# Editing a minibinder against a bacterial DUF3822 protein

The starting design is a 74-residue minibinder that rests three helices against its target, a bacterial DUF3822 domain-containing protein. All structures and outcomes here are predictions from models, untested by experiment.

Target sequence: MNENAPIHKIATVTLRIARNSMAFATPNETAIGGISYEPYVVKSGMSMAANLREAFLESPLLQGDFQRAQVLLDSPVLLTPLEEFNAQDAAPLFHYTFLGYENDELFNTVLPAQKAVAIYPMNKDLKLVLTDHFRDLRIMPLMQPVWSHAHKRSFVGMRKKLFAYFRGKQMDTFCFTQNRFRFANSFEISNESDAVYFLLHIWKTLGYHAQNDEMHLMGNLNNQMNLTKELKEYLKNVFVINPSAEFNRSPITQIKGIPFDMMTLYINGR

Starting binder sequence: SAEENLQNILDIVEELDEKFRKKAQRLIADSRDFVDRIIEEAGGDEEKRKRLFRELVIVAMKIYFIVKDEQRLS

Structure prediction before any mutation:
């Protein structure tokens, strides 16, 4: 670094836009964990775009002068092999798989380490609000930092690992072989019985071994003890990931209410 | 509809080489049987049935990609 040159730091805000929640974060050296984190209460009678528009008026954190935004977007994701991706086929393939997003804008994100391309929608009004406020807008799937973290973890040891990430009413389940996604899907979960049924079905379909292979549970698990108990009736190795232990007691894990996906984003790099 | 989308995926599966086609067909059929069992246990709840069929379409597409990748590497 040239000590005599002006230092320009690109002020970046992170927006986490989930199905029914929002949160904002930015680096702040004076805050616990080095991150200012602000959960935002969304109004269910309004669109997420309208909620974000109000957040720009009311949120203290968003009053900062940010030139760049990175958005963790919770929407359906179609993962395609990198070698199979064709930009002309992306929209038909996505709409063939996921109904009801014909009026959304589609985004593509390359996941080089997993040799995949993520295809996912964003509401056009939501995109417009973001582009009205930020010159440099980087959109990514909410799962991307979680997938990247689990990918590294997946290659520790010789046992196959099936991962599940819980947030709100969503459960993302996924696994890897030879650096690639072998399976990835998001399920809407009404209760822990739904989770048990989907996880065991996927486990059986993948041919994983009940005594030797591993189930790894992450995120905000409702009825965790009952879920774990039911899974252990069939599977020997069921682990619930503790963020503090996982990240060597990083101060970021002490930020009240911060979700695991945002922890992984900030700990593993931006 | 979800039923129509499932049929479209089964049509795509027909383009796989025979060994891999039969594998994909079996896995999709097993997933369909699983969904049908859950729907039967729910007593025909229309909203749960629609949701589970949408999930079946998604799972079927993912099975196709898994098996297509195996065929490509063979």
């Amino acid at each position: 670094m040239n000590e005599n040159a002006p230092i320009h730091k690109i002020a970046t805000v992170t927006l986490r836009i989930a199905r029914n929640s929002m949160a904002f974060a930015t680096p702040n050296e004076t805050a616990i964990g080095g991150i200012s984190y602000e959960p935002y209460v969304v109004k269910s009678g309004m669109s997420m775009a309208a909620n974000l528009r109000e957040a720009f008026l009311e949120s203290p954190l968003l009053q900062g002068d940010f030139q760049r935004a990175q958005v963790l977007l919770d929407s359906p994701v179609l993962l395609t092999p990198l070698e199979e991706f064709n930009a002309q086929d992306a929209a038909p393939l996505f709409h063939y798989t996921f109904l009801g997003y014909e009026n959304d804008e589609l985004f593509n994100t390359v996941l080089p380490a997993q040799k995949a391309v993520a295809i996912y929608p964003m509401n056009k009004d939501l995109k417009l609000v973001l582009t009205d406020h930020f010159r440099d807008l980087r959109i990514m799937p909410l799962m991307q930092p979680v997938w990247s973290h689990a990918h590294k973890r997946s290659f520790v040891g010789m046992r196959k690992k099936l991962f599940a990430y819980f947030r709100g009413k969503q459960m993302d389940t996924f696994c890897f072989t030879q650096n690639r996604f072998r399976f990835a899907n998001s399920f809407e979960i009404s209760n822990e019985s739904d989770a048990v049924y989907f996880l065991l079905h996927i486990w059986k379909t993948l041919g994983y071994h009940a005594q030797n292979d591993e189930m790894h549970l992450m995120g905000n698990l409702n009825n965790q003890m009952n879920l774990t108990k039911e899974l252990k009736e069939y599977l020997k190795n069921v682990f619930v990931i503790n963020p503090s232990a996982e990240f060597n007691r990083s101060p970021i894990t002490q930020i009240k209410g911060i979700p695991f996906d945002m922890m992984t984003l900030y700990i593993n790099g931006r | 509809s979800a039923e129509e989308n499932l049929q479209n995926i089964l049509d795509i599966v027909e383009e796989l080489d025979e060994k891999f086609r039969k594998k994909a067909q079996r896995l999709i059929a097993d997933s369909r049987d699983f969904v049908d069992r859950i729907i039967e246990e729910a007593g025909g709840d229309e909203e749960k049935r629609k949701r589970l069929f949408r999930e079946l379409v998604i799972v079927a597409m993912k099975i196709y990609f898994i098996v297509k990748d195996e065929q490509r590497l063979s």

The binder's third helix supplies most of the interface. Its central residues, including Ile58, Met61 and Phe65, lie on a largely hydrophobic surface, while basic residues toward either end pair with the target's Asp194, Glu83 and Glu84. The first helix meets target Tyr96, and the second meets target Tyr197 and His201. Each mutant is compared with the parent, the best design up to that point.

## Isoleucine 58 to methionine

This edit probably impairs binding severely, according to the model. In the parent, Ile58 on the third helix lies against target Thr97 and Phe98. Methionine is also hydrophobic but is longer and unbranched, and may fit less well. The mutant cannot be placed reliably on the target, so the cause is uncertain.

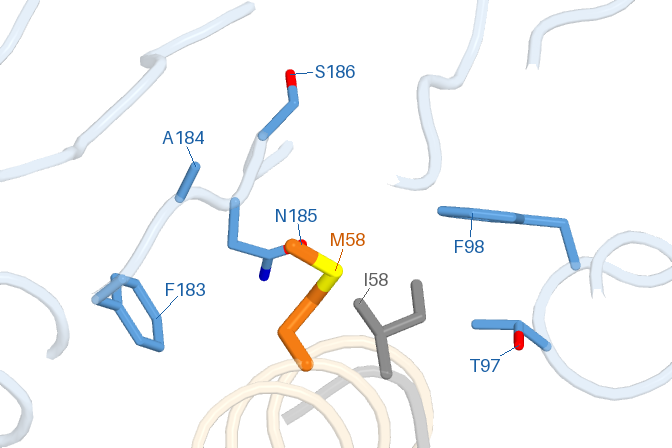
Isoleucine 58 (gray) to methionine (orange), overlaid on the parent's pose, with target residues including Thr97, Phe98 and Asn185 in blue. The close-ups each come from a single predicted structure, whose polar contacts are dashed; the text goes by what most predictions agree on, which may be fewer bonds.

## Phenylalanine 65 to tryptophan

Versus the parent, this mutant is predicted to bind far worse. Phe65, on the third helix, nestles among target Leu78, Thr80, Pro81 and Leu93. With tryptophan no convincing complex forms, suggesting that the site has little room for a larger ring.

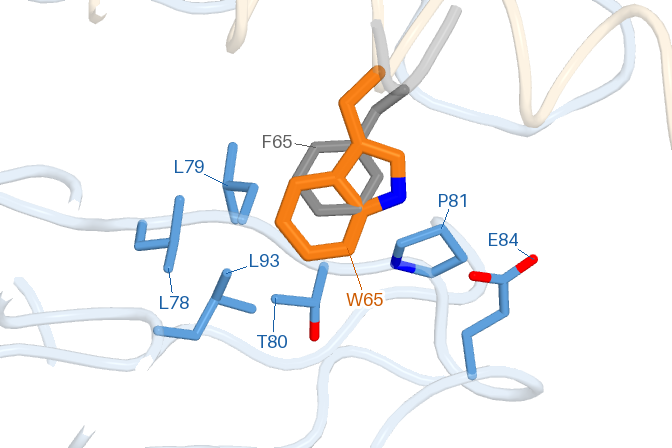
Phenylalanine 65 to tryptophan, with target Leu78, Thr80, Pro81 and Leu93.

## Isoleucine 38 to valine

Calculations indicate that this edit strongly disfavors complex formation. Ile38, on the second helix, only grazes target Tyr197, yet removing one carbon leaves the binder's placement uncertain. So faint a contact does not explain the loss.

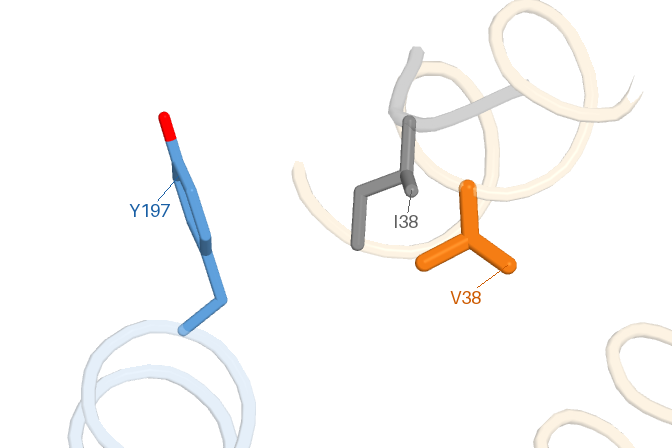
Isoleucine 38 to valine, overlaid on the parent's pose beside target Tyr197.

## Phenylalanine 65 to tyrosine and isoleucine 66 to threonine

The predicted effect on binding is strongly negative. Tyrosine brings a hydroxyl into the mostly nonpolar site around target Pro81, and threonine shortens a side chain that lay against target Arg182. No dependable pose results. Burying polar groups without partners is costly, but either edit could be responsible.

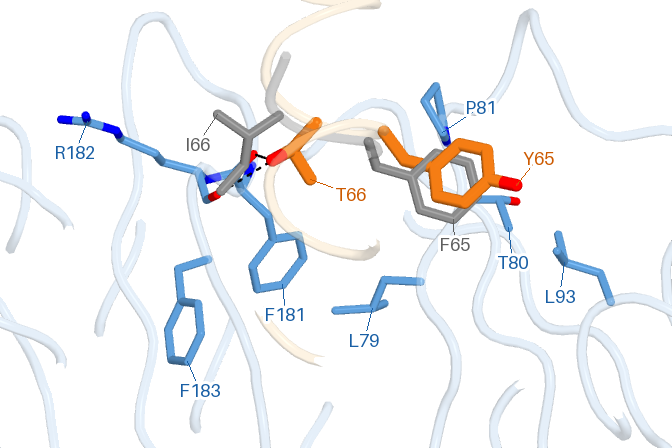
Phenylalanine 65 to tyrosine and isoleucine 66 to threonine, with target Pro81, Leu93 and Arg182.

## Aspartate 30 to leucine and isoleucine 66 to tyrosine

What this pair produces in the model is much weaker binding. Asp30, on the second helix, only brushes target His201, while Ile66 leans on target Arg182. The mutant has no settled position on the target. The lost charge and the added bulk could each matter, and their effects cannot be separated here.

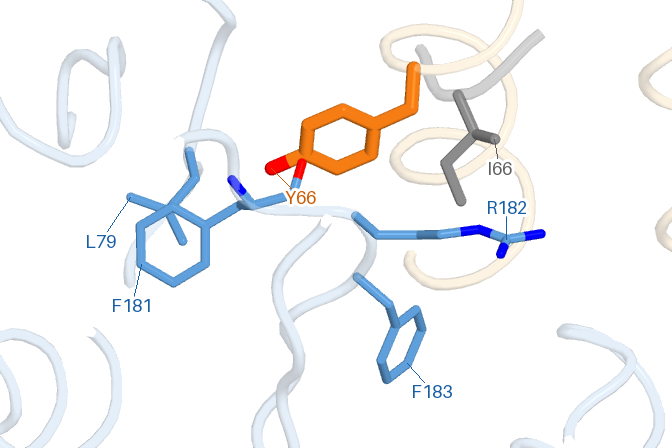
Isoleucine 66 to tyrosine, with target Leu79, Arg182 and Phe183.

## Lysine 48 to alanine and arginine 72 to alanine

With these edits, the modelled association seems to deteriorate sharply. In the parent, Lys48 forms a salt bridge with target Asp194, and Arg72 forms one with target Glu83. Alanine can make neither, and no clear binding mode remains. One or both bridges may help hold the ends of the third helix in place.

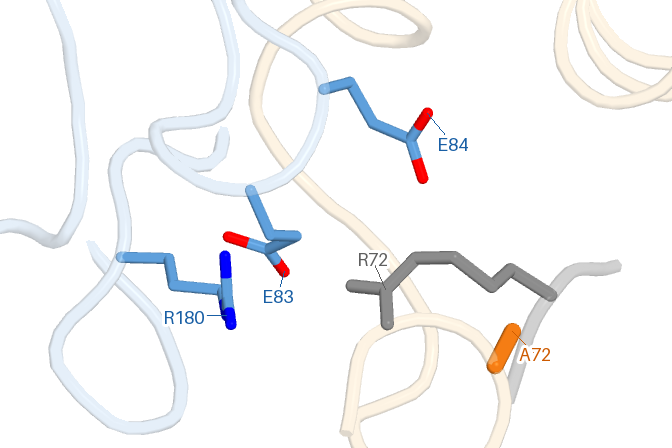
Arginine 72 to alanine, with target Glu83, Glu84 and Arg180.

## Aspartate 30 to alanine

This edit probably impairs binding greatly, the calculations suggest. Despite Asp30's marginal contact with target His201, the mutant fails to dock convincingly. Both mutants with a nonpolar residue here fare badly, hinting at a role for aspartate that the contacts do not reveal.

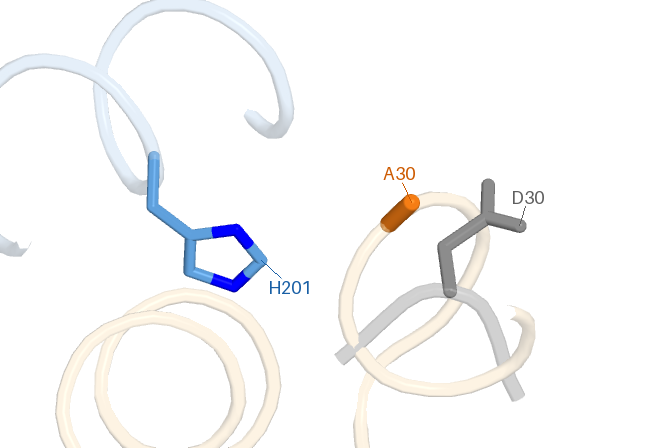
Aspartate 30 to alanine, overlaid on the parent's pose near target His201.

## Serine 31 to leucine

Compared with the parent, this mutant is expected to bind far worse. Ser31, on the second helix, is just within reach of target His201. The leucine version yields no trustworthy complex, perhaps because the larger side chain crowds the histidine or the binder's own helices.

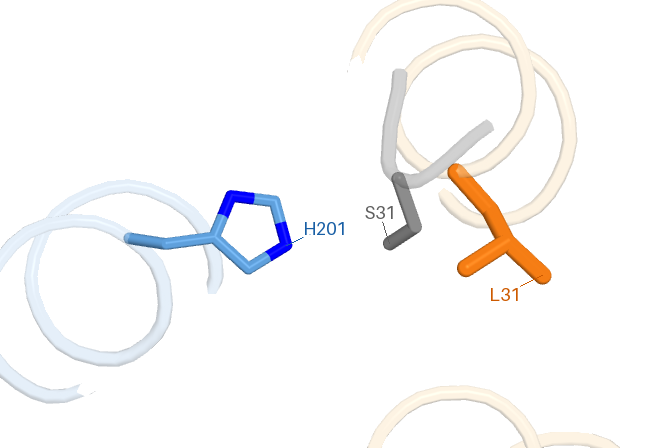
Serine 31 to leucine, overlaid on the parent's pose beside target His201.

## Asparagine 5 to tryptophan and phenylalanine 34 to histidine

Calculations indicate that this pair heavily disfavors complex formation. Asn5, on the first helix, hydrogen-bonds to the backbone of target Tyr96, and Phe34, on the second, rests against target Tyr197 and His201. The mutant's placement is unresolved. Losing the small amide, making the ring more polar, or both could account for this.

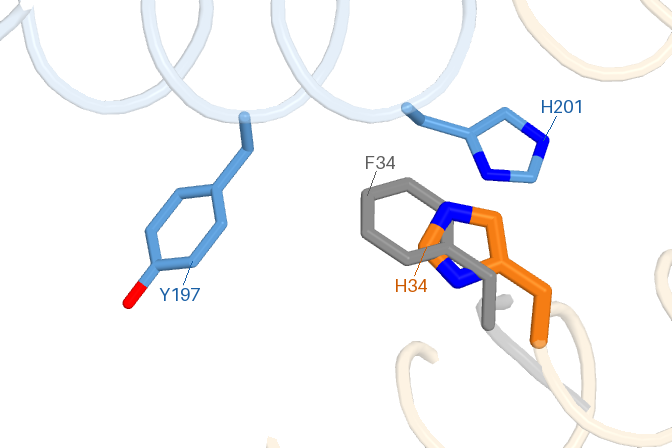
Phenylalanine 34 to histidine, overlaid on the parent's pose with target Tyr197 and His201.

## Isoleucine 12 to proline

The computed effect on binding is strongly negative. Ile12 has no consistent contact with the target, but it lies within the first helix. Proline lacks the backbone amide hydrogen that helical bonding requires, so a distorted helix plausibly explains why the mutant finds no reliable pose.

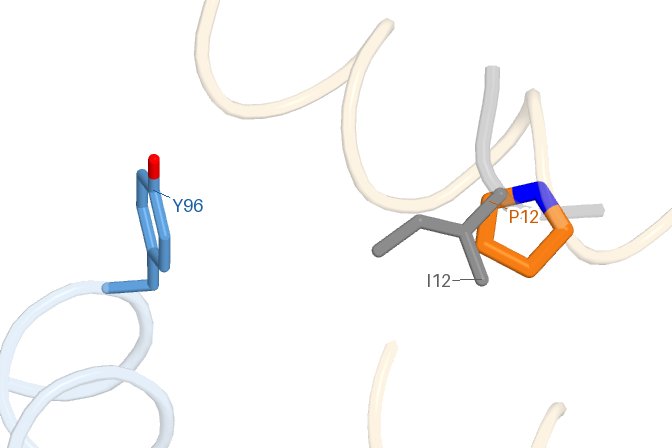
Isoleucine 12 to proline, with target Tyr96.

## Arginine 72 to tyrosine

What this edit produces is much weaker predicted binding. Arg72 lies along target Glu83 and pairs with its charge, although the positive target Arg180 is also close. Tyrosine removes both attraction and repulsion, and the binder loses its defined position. Together with the earlier alanine mutant, this suggests that the salt bridge outweighs the repulsion.

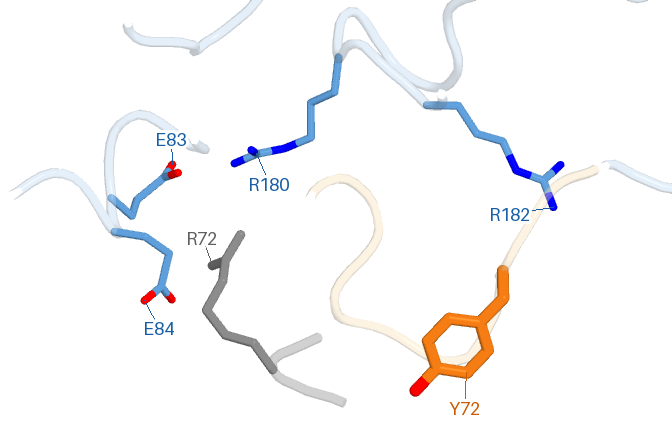
Arginine 72 to tyrosine, overlaid on the parent's pose with target Glu83, Glu84 and Arg180.

## Valine 35 to phenylalanine and isoleucine 58 to glutamine

With these edits, the modelled association seems to improve greatly. Val35, on the second helix, makes no lasting target contact, whereas phenylalanine reaches target Phe198. Gln58 keeps the packing against target Thr97 and Phe98. Elsewhere, binder Val59 gains contact with target Phe187, and binder Glu70 forms a salt bridge with target Arg182. Binder Glu55 trades its hydrogen bond to target Asn185 for one to the backbone of target Glu188.

The new ring may fill a gap beside the target's aromatic residues, and glutamine may suit a partly polar site better than methionine does. Neither edit is tested alone, so neither can take the credit. Both are carried forward in the new parent.

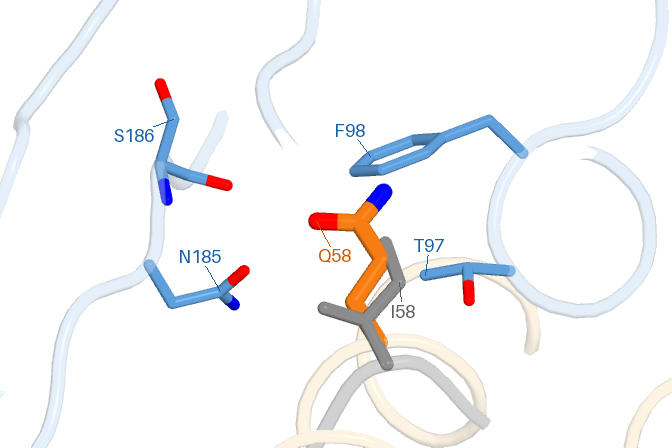
Isoleucine 58 to glutamine, with target Thr97, Phe98, Asn185 and Ser186.

## Asparagine 5 to tryptophan

On its own, this edit probably impairs binding severely, judging by the model. In the new parent, Asn5 touches target Tyr96 and hydrogen-bonds to the target backbone at His95 and Tyr96. Tryptophan again leaves no credible pose, presumably because its bulky ring cannot reproduce those bonds.

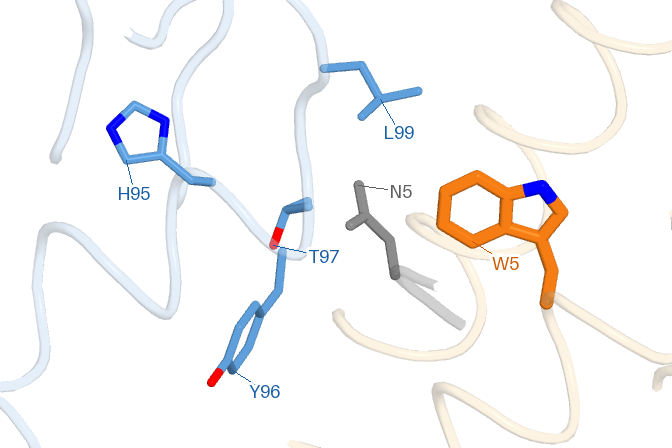
Asparagine 5 to tryptophan, overlaid on the parent's pose with target His95 and Tyr96.

## Arginine 51 to tyrosine

Versus the parent, this mutant is predicted to bind far worse. Like Arg51, tyrosine at this third-helix position lies against target Glu188 and hydrogen-bonds to its backbone, but it cannot keep the salt bridge to target Asp194. Binder Lys48 takes up that pairing, while binder Glu55 loses its bond to target Glu188 and binder Arg72 its bridge to target Glu83. Arginine may therefore help seat the whole helix.

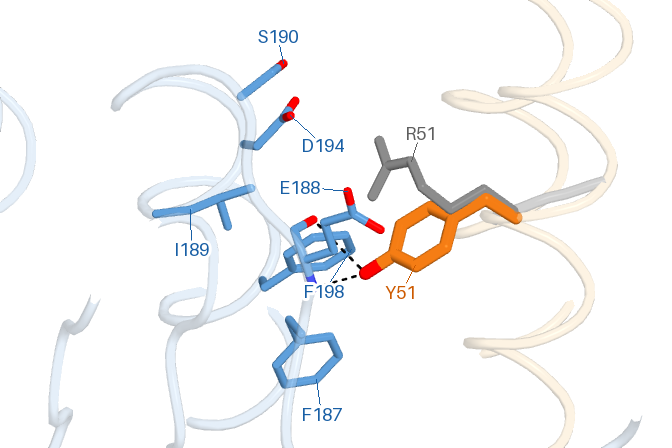
Arginine 51 to tyrosine, with target Glu188, Asp194 and Phe198.

## Lysine 62 to glutamine

Calculations indicate that this edit favors complex formation. Lys62, midway along the third helix, lies across target Phe183, Ala184 and Asn185. Glutamine stays against Phe183 and Ala184 and adds hydrogen bonds to the target backbone at Leu79 and Ala184. Binder Val59 also gains contact with target Phe183. A neutral amide both donates and accepts hydrogen bonds, which likely suits these strands better than a charged amine. The edit is carried forward.

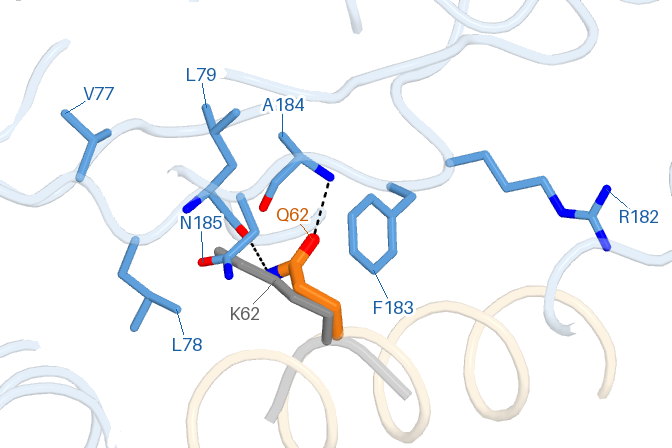
Lysine 62 to glutamine, with target Leu79, Phe183, Ala184 and Asn185.

## Glutamate 41 to tryptophan

The predicted effect on binding is about neutral. Glu41, on the second helix, only skims target Tyr197, whereas tryptophan settles against it. The added contact may be too peripheral to matter, and the parent is retained.

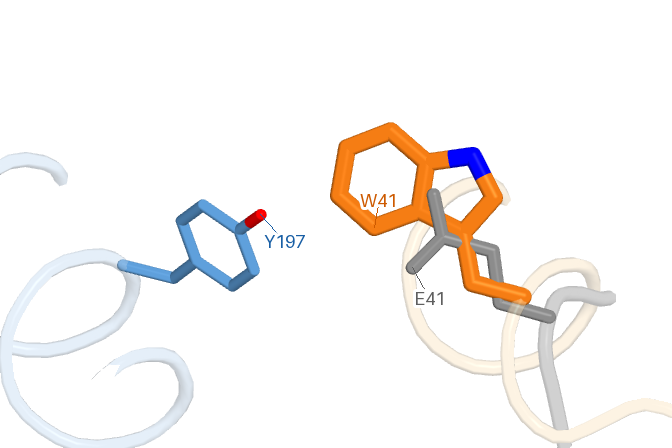
Glutamate 41 to tryptophan, with target Tyr197.

## The final design and what the target wants

The best design combines valine 35 to phenylalanine, isoleucine 58 to glutamine and lysine 62 to glutamine. It is predicted to bind far better than the start, with a confidently modelled interface.

Final binder sequence: SAEENLQNILDIVEELDEKFRKKAQRLIADSRDFFDRIIEEAGGDEEKRKRLFRELVQVAMQIYFIVKDEQRLS

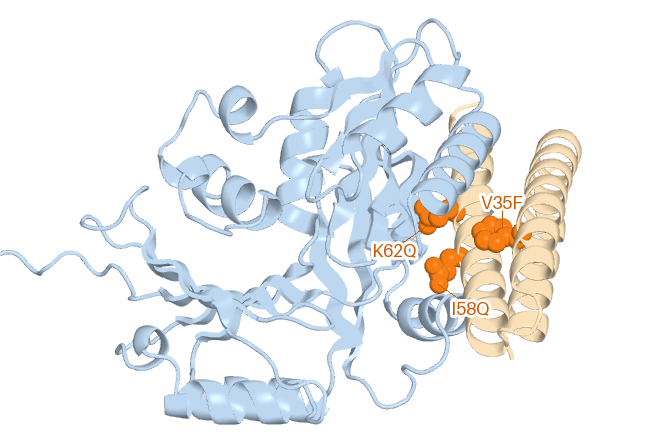
The final complex, with the target pale blue, the binder pale orange and the side chains that differ from the start as orange spheres.

At the center of the binder's third helix, the predictions favor phenylalanine at 65 beside target Pro81 and a neutral amide at 62 for the target's strand backbone. They favor Phe35 and Gln58 as a pair: in the final complex the ring joins binder Phe34 and Leu52 on target Phe198, and the amide hydrogen-bonds to target Asn185. Toward the edges, they favor arginines at binder positions 51 and 72, finally paired with target Glu188 and Glu83, and a small amide at 5 for the backbone around target Tyr96.

The predictions argue against tryptophan at binder positions 5 and 65, tyrosine in place of either arginine, and proline within the first helix. They also favor keeping Asp30, Ser31 and Ile38, which are sensitive to replacement in the starting binder despite making little contact with the target.